The target is a YCII-related domain-containing protein from Planctomycetota.

Target sequence: MPDAPTPEEGETIAEHFAYYERLLAEGTLILAGRTLEPPFIGLMLFRADSPQAAQAVVDADPAVARGVMRARVQPYRVALHGHFSP

Starting minibinder sequence: SVVIVFFQPPEDESFLDDDDDEKRARRFRIVAEMLREAMKNPRFLRRVRKNGEAEEIMAALMSLAGGDDELIREAFDVFSELEARIGS

Co-folded model of the target and the binder:
Amino acid sequence: MPDAPTPEEGETIAEHFAYYERLLAEGTLILAGRTLEPPFIGLMLFRADSPQAAQAVVDADPAVARGVMRARVQPYRVALHGHFSP
Amino acid sequence: SVVIVFFQPPEDESFLDDDDDEKRARRFRIVAEMLREAMKNPRFLRRVRKNGEAEEIMAALMSLAGGDDELIREAFDVFSELEARIGS
């Protein structure tokens, strides 16, 4: 995904998967996957201790850094202290 | 905390914009489906059990459900299935 990547895009995608492997080995990554049909969406579930730490994980992804992929960090609130608001 | 991130090519920007209930529901169902697939993997279950991550995963799903009663019920169904799998 892209349909016909340039050699540079192909290298970036490979580095993206290597990045996933490091996160998994470190225990940060819980689950990664992607849809197999359009719309092609990748998913990552991982541990982060703050919104800033979560954004740092995303920003360090070579695919994001080089503009091959856009990423959206899903908003959340601390639910255990009673201030969860949809 | 457990964080959910979605990735998409830059040219297909409309899916990641979280401005309507249909897109939220589609994102939720992608996550729910992938969790159900992951529950077939003993290594995933061992990790979640060992690290006590089930409640944090549930909180992330509940945040994604965004007050939609049907998605909230599905989040509880996913959580119940996960709890049963890690407790067995």
């Amino acid at each position: 995904m892209p349909d016909a990547p340039t050699p540079e895009e192909g290298e970036t995608i490979a580095e993206h998967f290597a990045y996933y492997e490091r996160l998994l080995a470190e225990g940060t990554l819980i689950l990664a996957g992607r849809t197999l049909e359009p719309p092609f969406i990748g998913l990552m579930l991982f541990r982060a201790d703050s919104p800033q730490a979560a954004q740092a994980v995303v920003d360090a992804d070579p695919a994001v850094a080089r503009g091959v992929m856009r990423a959206r960090v899903q908003p959340y609130r601390v639910a255990l202290h009673g201030h969860f608001s949809p | 905390s457990v964080v959910i991130v979605f990735f998409q090519p830059p040219e297909d920007e409309s899916f990641l914009d979280d401005d309507d209930d249909e897109k939220r529901a589609r994102r939720f169902r992608i996550v729910a489906e992938m969790l159900r697939e992951a529950m077939k993997n003993p290594r995933f279950l061992r990790r979640v059990r060992k690290n006590g991550e089930a409640e944090e995963i549930m909180a992330a799903l509940m945040s994604l459900a965004g007050g939609d009663d049907e998605l909230i019920r599905e989040a509880f169904d996913v959580f119940s299935e996960l709890e049963a799998r890690i407790g067995s």

All structures and binding outcomes described here come from computational prediction, not from measurement.

The first round makes the swaps V5→W and S63→F in the binder. V5, on the first strand, pairs its backbone with target M44 and rests against target F46, V58 and V73, while S63, in the third helix, hydrogen-bonds to the backbone of target P75. Predicted affinity is severely compromised, and the starting design stays. The variant cannot be placed reliably on the target. Tryptophan may be too large for the space around valine, although either swap could be responsible.

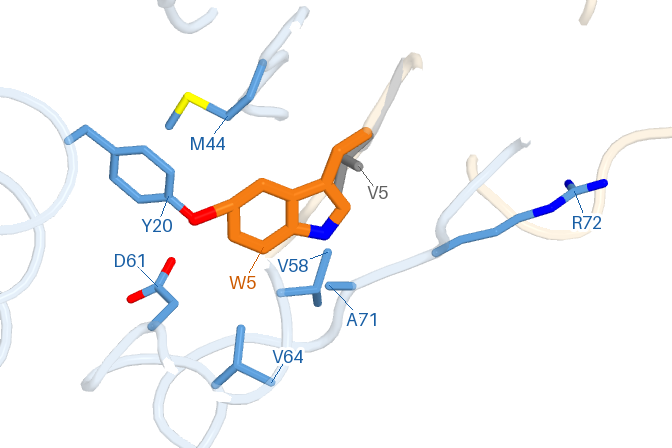
V5→W near target M44, V58 and A71, with the old side chain in gray, the new one in orange and target residues in blue. Throughout, dashed lines are the polar contacts of just the one model drawn; the text goes by what most predictions agree on, which may be fewer bonds.

The second round pairs F15→V with S63→M. Binder F15 lies in the loop after the strand and touches target I41, and S63 has its bond to target P75. This variant is probably indistinguishable in affinity from the starting design and is not kept. V15 still reaches I41, while M63 gives up the hydrogen bond to lie against target Y76 and R77. The new nonpolar contact may offset the lost polar one.

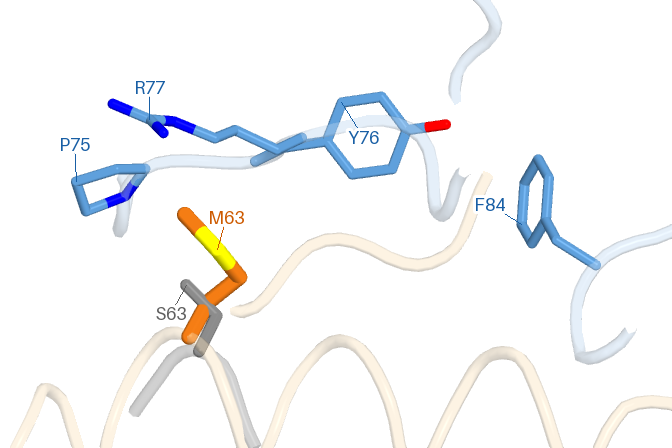
S63→M near target P75, Y76 and R77.

The third round introduces V5→T and I30→T. Binder V5 sits among target F46, V58 and V73, and binder I30, in the first helix, leans on target T35 and I41. The variant will presumably bind far more weakly than the starting design, and it is dropped. T5 keeps the backbone pairing and touches target M44, V58 and V73 but loses F46, while T30 only grazes T35. Both swaps put a hydroxyl where a hydrocarbon was packed, which likely costs more in lost hydration than it returns.

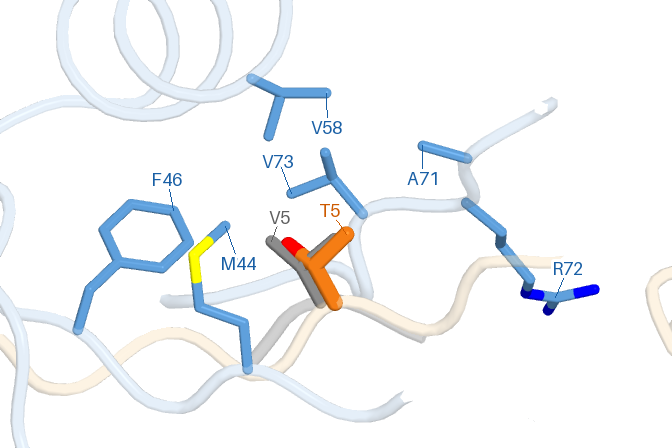
V5→T near target M44, F46, V58 and V73.

The fourth round tests F7→W and L64→F. Binder F7 pairs its backbone with target G42 and sets its ring against G42, M44, V64 and A71; binder L64, in the third helix, touches target Q74. Modelled affinity falls sharply, so neither swap is retained. No dependable arrangement of the complex emerges. Both side chains grow, and crowding at either site is a plausible cause.

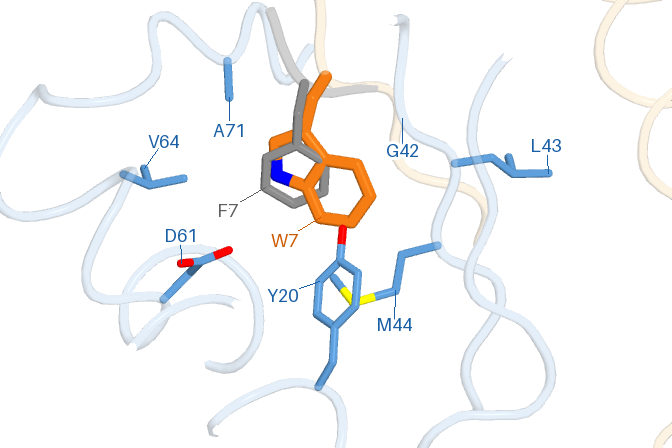
F7→W near target G42, M44, V64 and A71.

The fifth round combines F15→H with R47→E. Binder F15 touches target I41. Binder R47, in the second helix, hydrogen-bonds to the backbone of target G27 and L29 and lies against target I30, close to the like charge of the target's own R47. The pair probably binds much more loosely than the starting design and is set aside. Its position on the target is uncertain. Glutamate would remove the repulsion, but it cannot donate hydrogen bonds to backbone carbonyls as arginine does, and histidine is a more polar partner for I41.

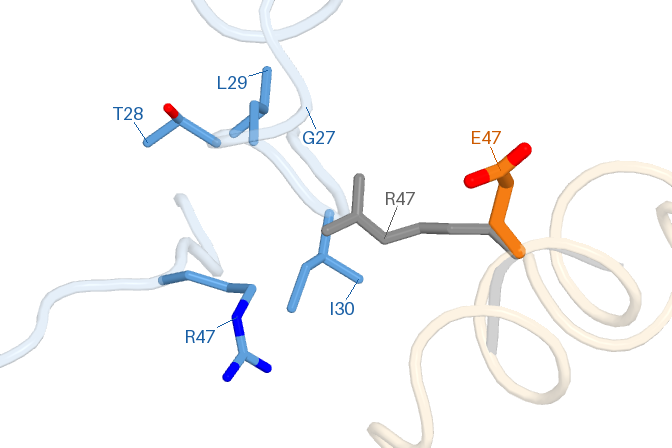
R47→E overlaid on the earlier design's pose, near target G27, L29, I30 and R47.

The sixth round exchanges neighbors on the binder strand through V5→F and F6→V. V5 faces target F46, V58 and V73, whereas F6 points the other way, toward target I41 and L43, and pairs its backbone with target R72. The variant is expected to bind far more weakly, leaving the starting design in place. The prediction settles on no trustworthy complex. Because adjacent strand residues face opposite sides, the exchange may overfill one side while leaving a gap on the other.

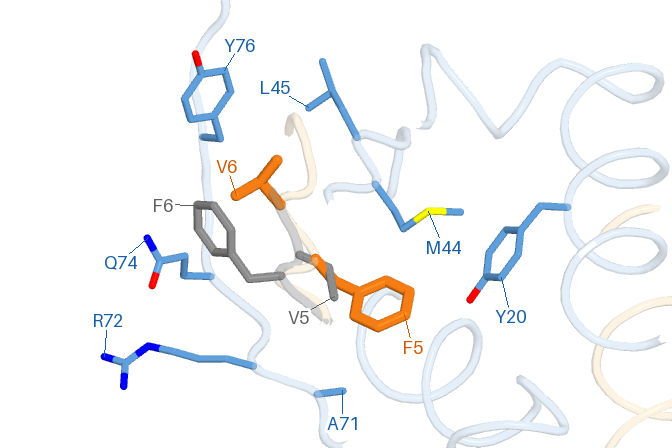
V5→F and F6→V near target M44, L45, A71 and R72.

The seventh round makes V5→A and M34→H. Binder V5 contacts target F46, V58 and V73, and M34, in the first helix, lies across target G33, R34 and L43. Predicted affinity is improved, and this variant becomes the best design so far. A5 preserves the pairing with target M44, with its side chain touching only V73. H34 stays against G33 and L43 and adds a hydrogen bond to the backbone of R34, while binder L35 now reaches target L31. The new bond may anchor the helix and the smaller residue may ease the strand's fit, but their contributions cannot be separated.

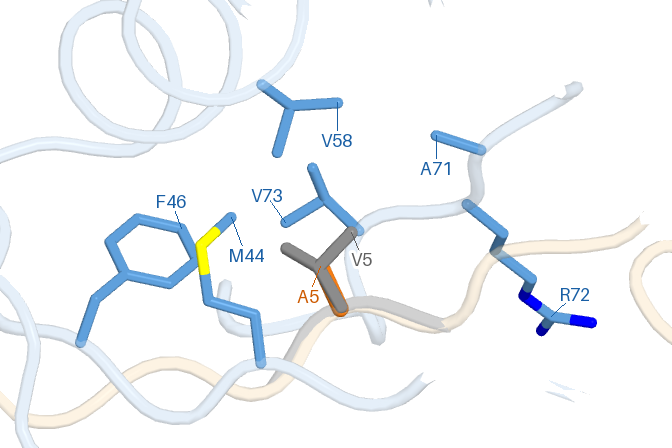
V5→A near target M44, F46, V58 and V73.

The eighth round adds F7→M and S14→D. In the best design so far, binder F7 contacts target G42, M44, V58, V64 and A71, while S14, in the loop, has no lasting partner. The variant is probably a tighter binder and takes over as the best design so far. M7 keeps the backbone pairing with G42 and lies against G42, M44, M69 and A71. D14 meets target R70, to which binder Q8 now hydrogen-bonds, and binder A5 reaches target F46. Flexible methionine may fit the site better than a rigid ring, and an acid suits the arginine's positive charge, so either swap could account for the gain.

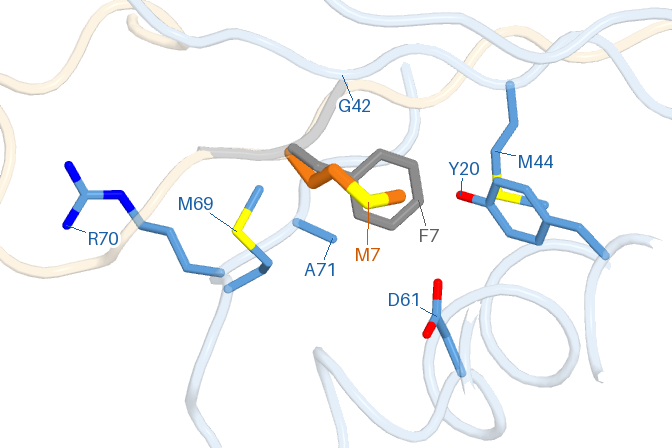
F7→M near target G42, M44, M69 and A71.

The ninth round tries M7→D and I30→F. Binder M7 sits among target G42, M44, M69 and A71, and binder I30 touches target T35. The variant will presumably bind much more weakly than the best design so far and is discarded. It has no well-defined placement. Burying a carboxylate among nonpolar side chains is a likely penalty, and the ring at position 30 may add to it.

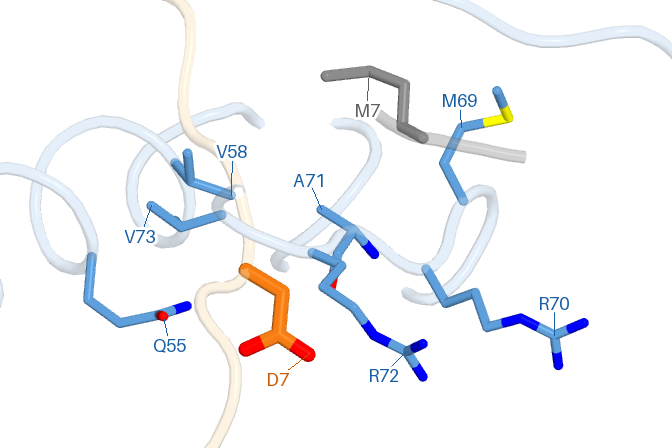
M7→D overlaid on the earlier design's pose, near target M69, R70 and A71.

The tenth round makes L61→M and R73→A, in the binder's third and fourth helices, where neither residue is in sustained contact with the target. Computed affinity is essentially unaltered, and the swaps are not adopted. The replacements also stay clear of the target, which probably explains the result. Small shifts elsewhere, including loss of the bond from binder S63 to target P75, carry no evident net cost.

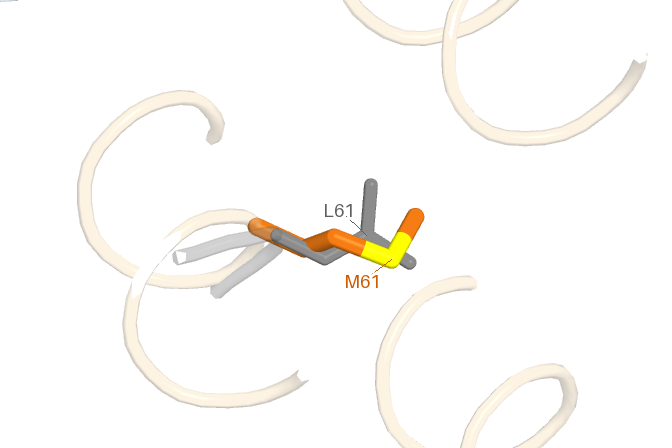
L61→M, with no target residue close enough to be drawn.

The eleventh round pairs S1→F with H34→I. Binder S1 begins the strand, pairing with the backbone of target A48 and touching target Y76, and H34 holds its hydrogen bond to target R34. Binding is probably far looser than in the best design so far, which stands. F1 spreads onto target A48, D49 and S50, and I34 adds target L31, but the bond to R34 is gone. Binder I4, A5 and M7 also lose side-chain contact with target L45, F46 and G42, respectively. The added nonpolar surface apparently fails to make up for the missing bond and a less snug strand.

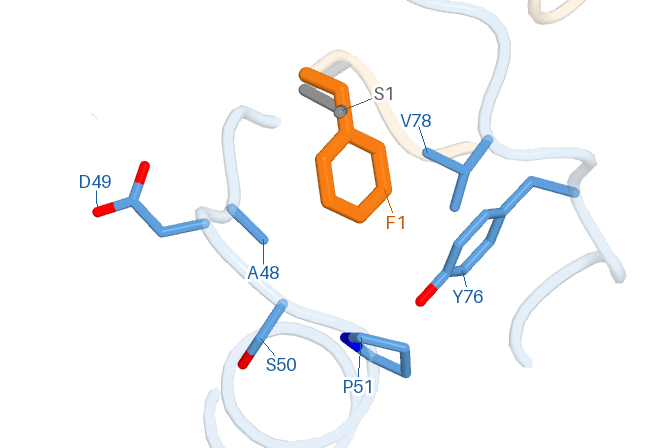
S1→F near target A48, D49, S50 and Y76.

The twelfth round introduces I4→L and D18→K. Binder I4 lies against target L45 and pairs its backbone with target Q74, while D18, in the loop, only brushes target R72, Q74 and P75. The variant is expected to bind on par with the best design so far and is not carried forward. L4 reproduces the isoleucine's contacts, and K18 lies along R72. The tolerated charge reversal suggests that the acid at position 18 contributes little here.

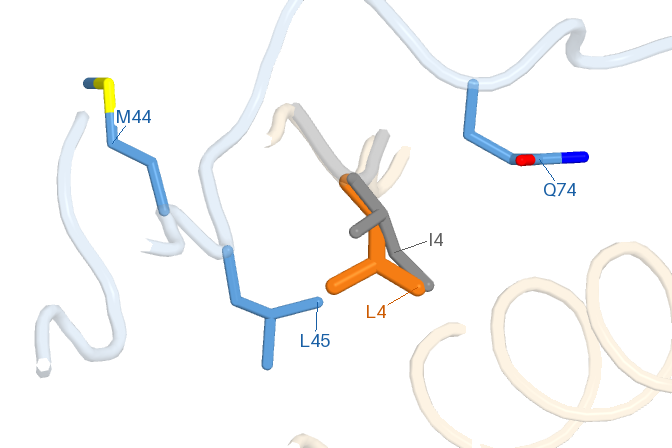
I4→L near target M44, L45 and Q74.

The thirteenth round tests L16→F and A38→L. Binder L16, in the loop, rests on target A71 and R72 and hydrogen-bonds to R72 through its backbone; binder A38, in the first helix, touches target L31. Predicted affinity is heavily compromised, and both swaps are dropped. The binding geometry is left unresolved. A rigid ring could displace the loop, or leucine could push the helix off L31.

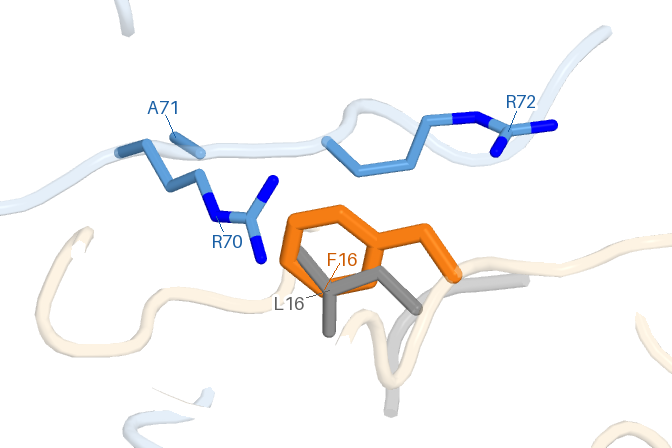
L16→F near target R70, A71 and R72.

The fourteenth round makes L16→M and D17→E. Binder L16 contacts target A71 and R72, and D17 only skims R72. The variant is probably indistinguishable in affinity from the best design so far, which is retained. M16 still touches R72 but lacks the A71 contact and the backbone bond, and E17 has no persistent partner. This stretch of loop seems to tolerate conservative, flexible replacements.

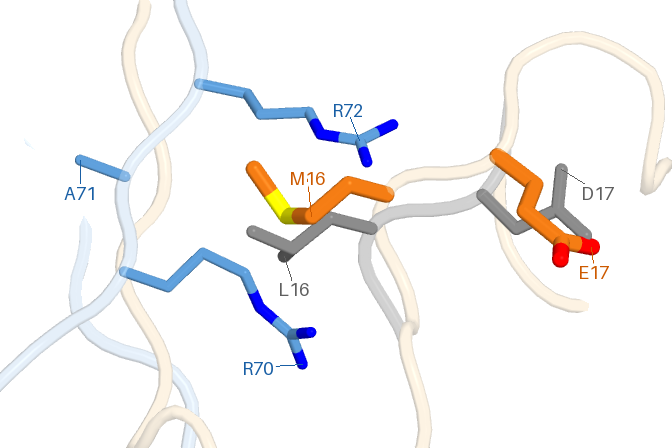
L16→M and D17→E near target R70, A71 and R72.

The fifteenth round combines F15→L with R27→V. Binder F15 lies against target P39 and I41, and R27, in the first helix, makes only glancing contact with target Q74. The variant will presumably bind far more weakly than the best design so far and is not kept. L15 retains both partners and V27 has none, so the local contacts do not explain the drop. Binder A5 and M7 lose contact with target F46 and G42, and Q8 loses a hydrogen bond to target R70. Since valine was tolerated at position 15, an indirect effect of R27→V is possible.

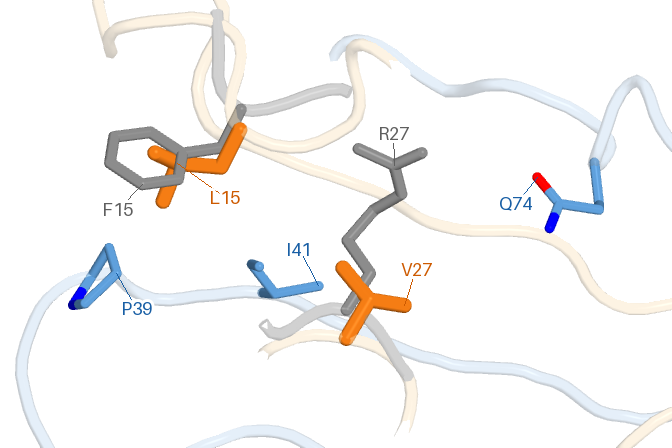
F15→L and R27→V near target P39, I41 and Q74.

The sixteenth round makes V2→I and A5→F on the binder strand. V2 touches target I30 and L45, and A5 touches target F46 and V73. Modelled affinity is greatly reduced, so the best design so far is unchanged. I2 keeps the same partners. F5 reaches target M44, F46, V58 and A71 but loses V73, and binder M7 shifts from target M44 toward H16. The ring appears to compete with M7 for space, consistent with the poor predictions for the other variants with an aromatic residue at position 5.

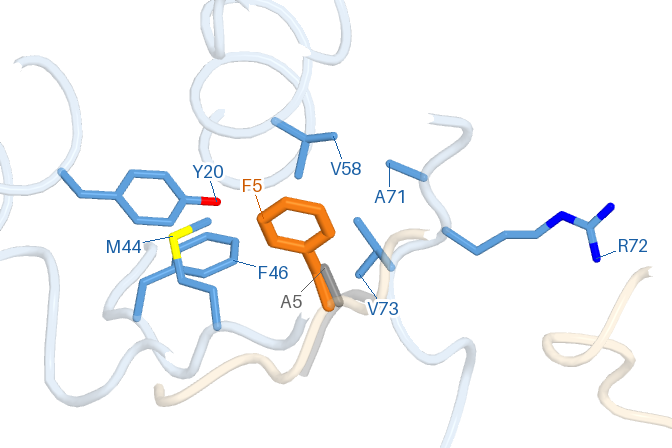
A5→F near target M44, F46, V58 and A71.

The seventeenth round pairs F15→Q with D18→E. Binder F15 covers target P39 and I41, while D18 sits at the edge of target R72, Q74 and P75. The variant probably binds much more loosely than the best design so far and is set aside. It cannot be positioned with any certainty. Because position 18 accepted even lysine, the likelier cause is a polar amide on the nonpolar P39 and I41 patch.

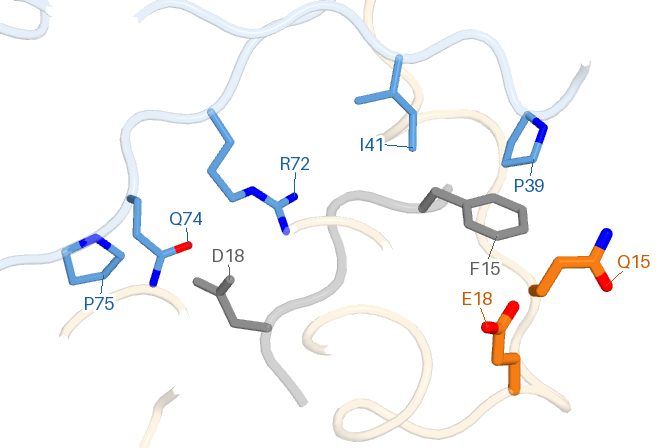
F15→Q and D18→E overlaid on the earlier design's pose, near target P39, I41 and R72.

The eighteenth round tries S1→M and I57→Y. Binder S1 pairs with target A48 and touches target Y76, and I57, in the third helix, rests on target L45. Binding is expected to be far weaker than in the best design so far, and neither swap is adopted. No reliable complex is obtained. Tyrosine may be too bulky beside L45, although the other variant with a larger residue at position 1 also fared badly.

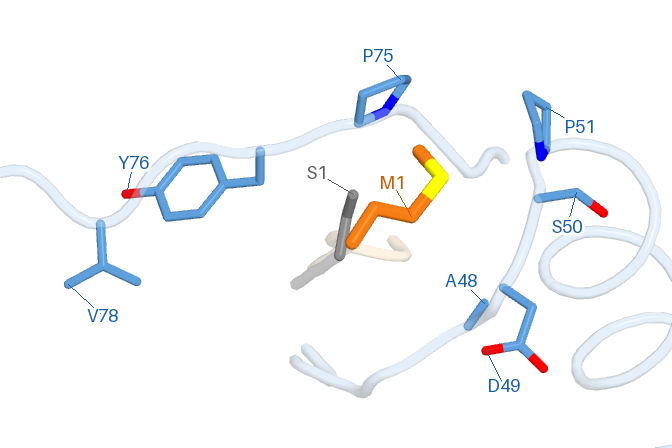
S1→M near target A48, D49, S50 and Y76.

The nineteenth round introduces L35→I and E56→Q. Binder L35, in the first helix, touches target L31, and E56, in the third, forms a salt bridge with target R47. Predicted affinity is about the same, and the swaps are not carried forward. I35 contacts target L45 instead, which binder I4 no longer touches. Q56 only grazes target R47, and the binder's R47 comes close to that like charge. The bridge seems dispensable, perhaps because binder E53 also pairs with the target arginine.

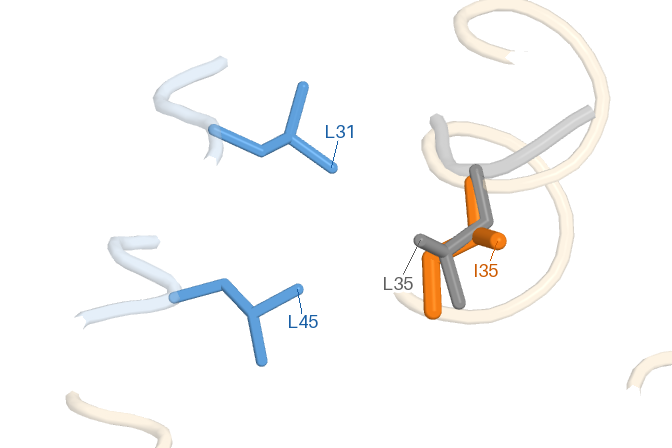
L35→I near target L31 and L45.

The best design overall is that of the eighth round, which carries V5→A, F7→M, S14→D and M34→H. It has a confidently modelled interface and is predicted to bind more tightly than the starting design.

Final sequence: SVVIAFMQPPEDEDFLDDDDDEKRARRFRIVAEHLREAMKNPRFLRRVRKNGEAEEIMAALMSLAGGDDELIREAFDVFSELEARIGS

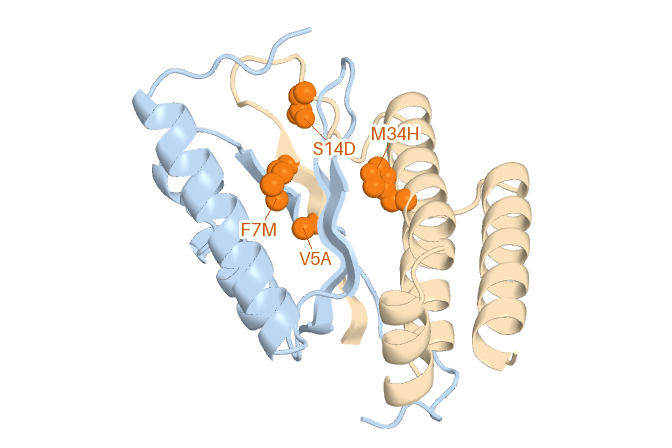
The whole final complex, with the target in pale blue, the binder in pale orange and the side chains that differ from the start as orange spheres.

The predictions favor a binder whose first strand, positions 1 to 8, pairs its backbone with target G42, M44, F46 and A48 on one side and R70, R72 and Q74 on the other. Along that strand they favor a small nonpolar residue at position 5, flexible methionine at 7 and an aliphatic residue at 4, with F6 kept against target I41 and L43. In the loop, they favor aspartate at 14 beside target R70, a nonpolar residue at 15 over target P39 and I41, and leucine or methionine at 16. In the binder's helices, the favored arrangement has H34 and R47 hydrogen-bonding to the target backbone, with I30, A38, I57 and L64 supplying nonpolar contact, and it retains R27 despite that residue's slight contact.

The predictions disfavor variants with aromatic rings at position 5, tryptophan or a charge at 7, polar residues at 5, 15 or 30, an acid at 47, or added bulk at 1, 30, 38, 57 or 64. Since every swap was made alongside another, these preferences remain inferences, but together they suggest that a well-seated strand and hydrogen bonds to the target backbone matter more than larger side chains.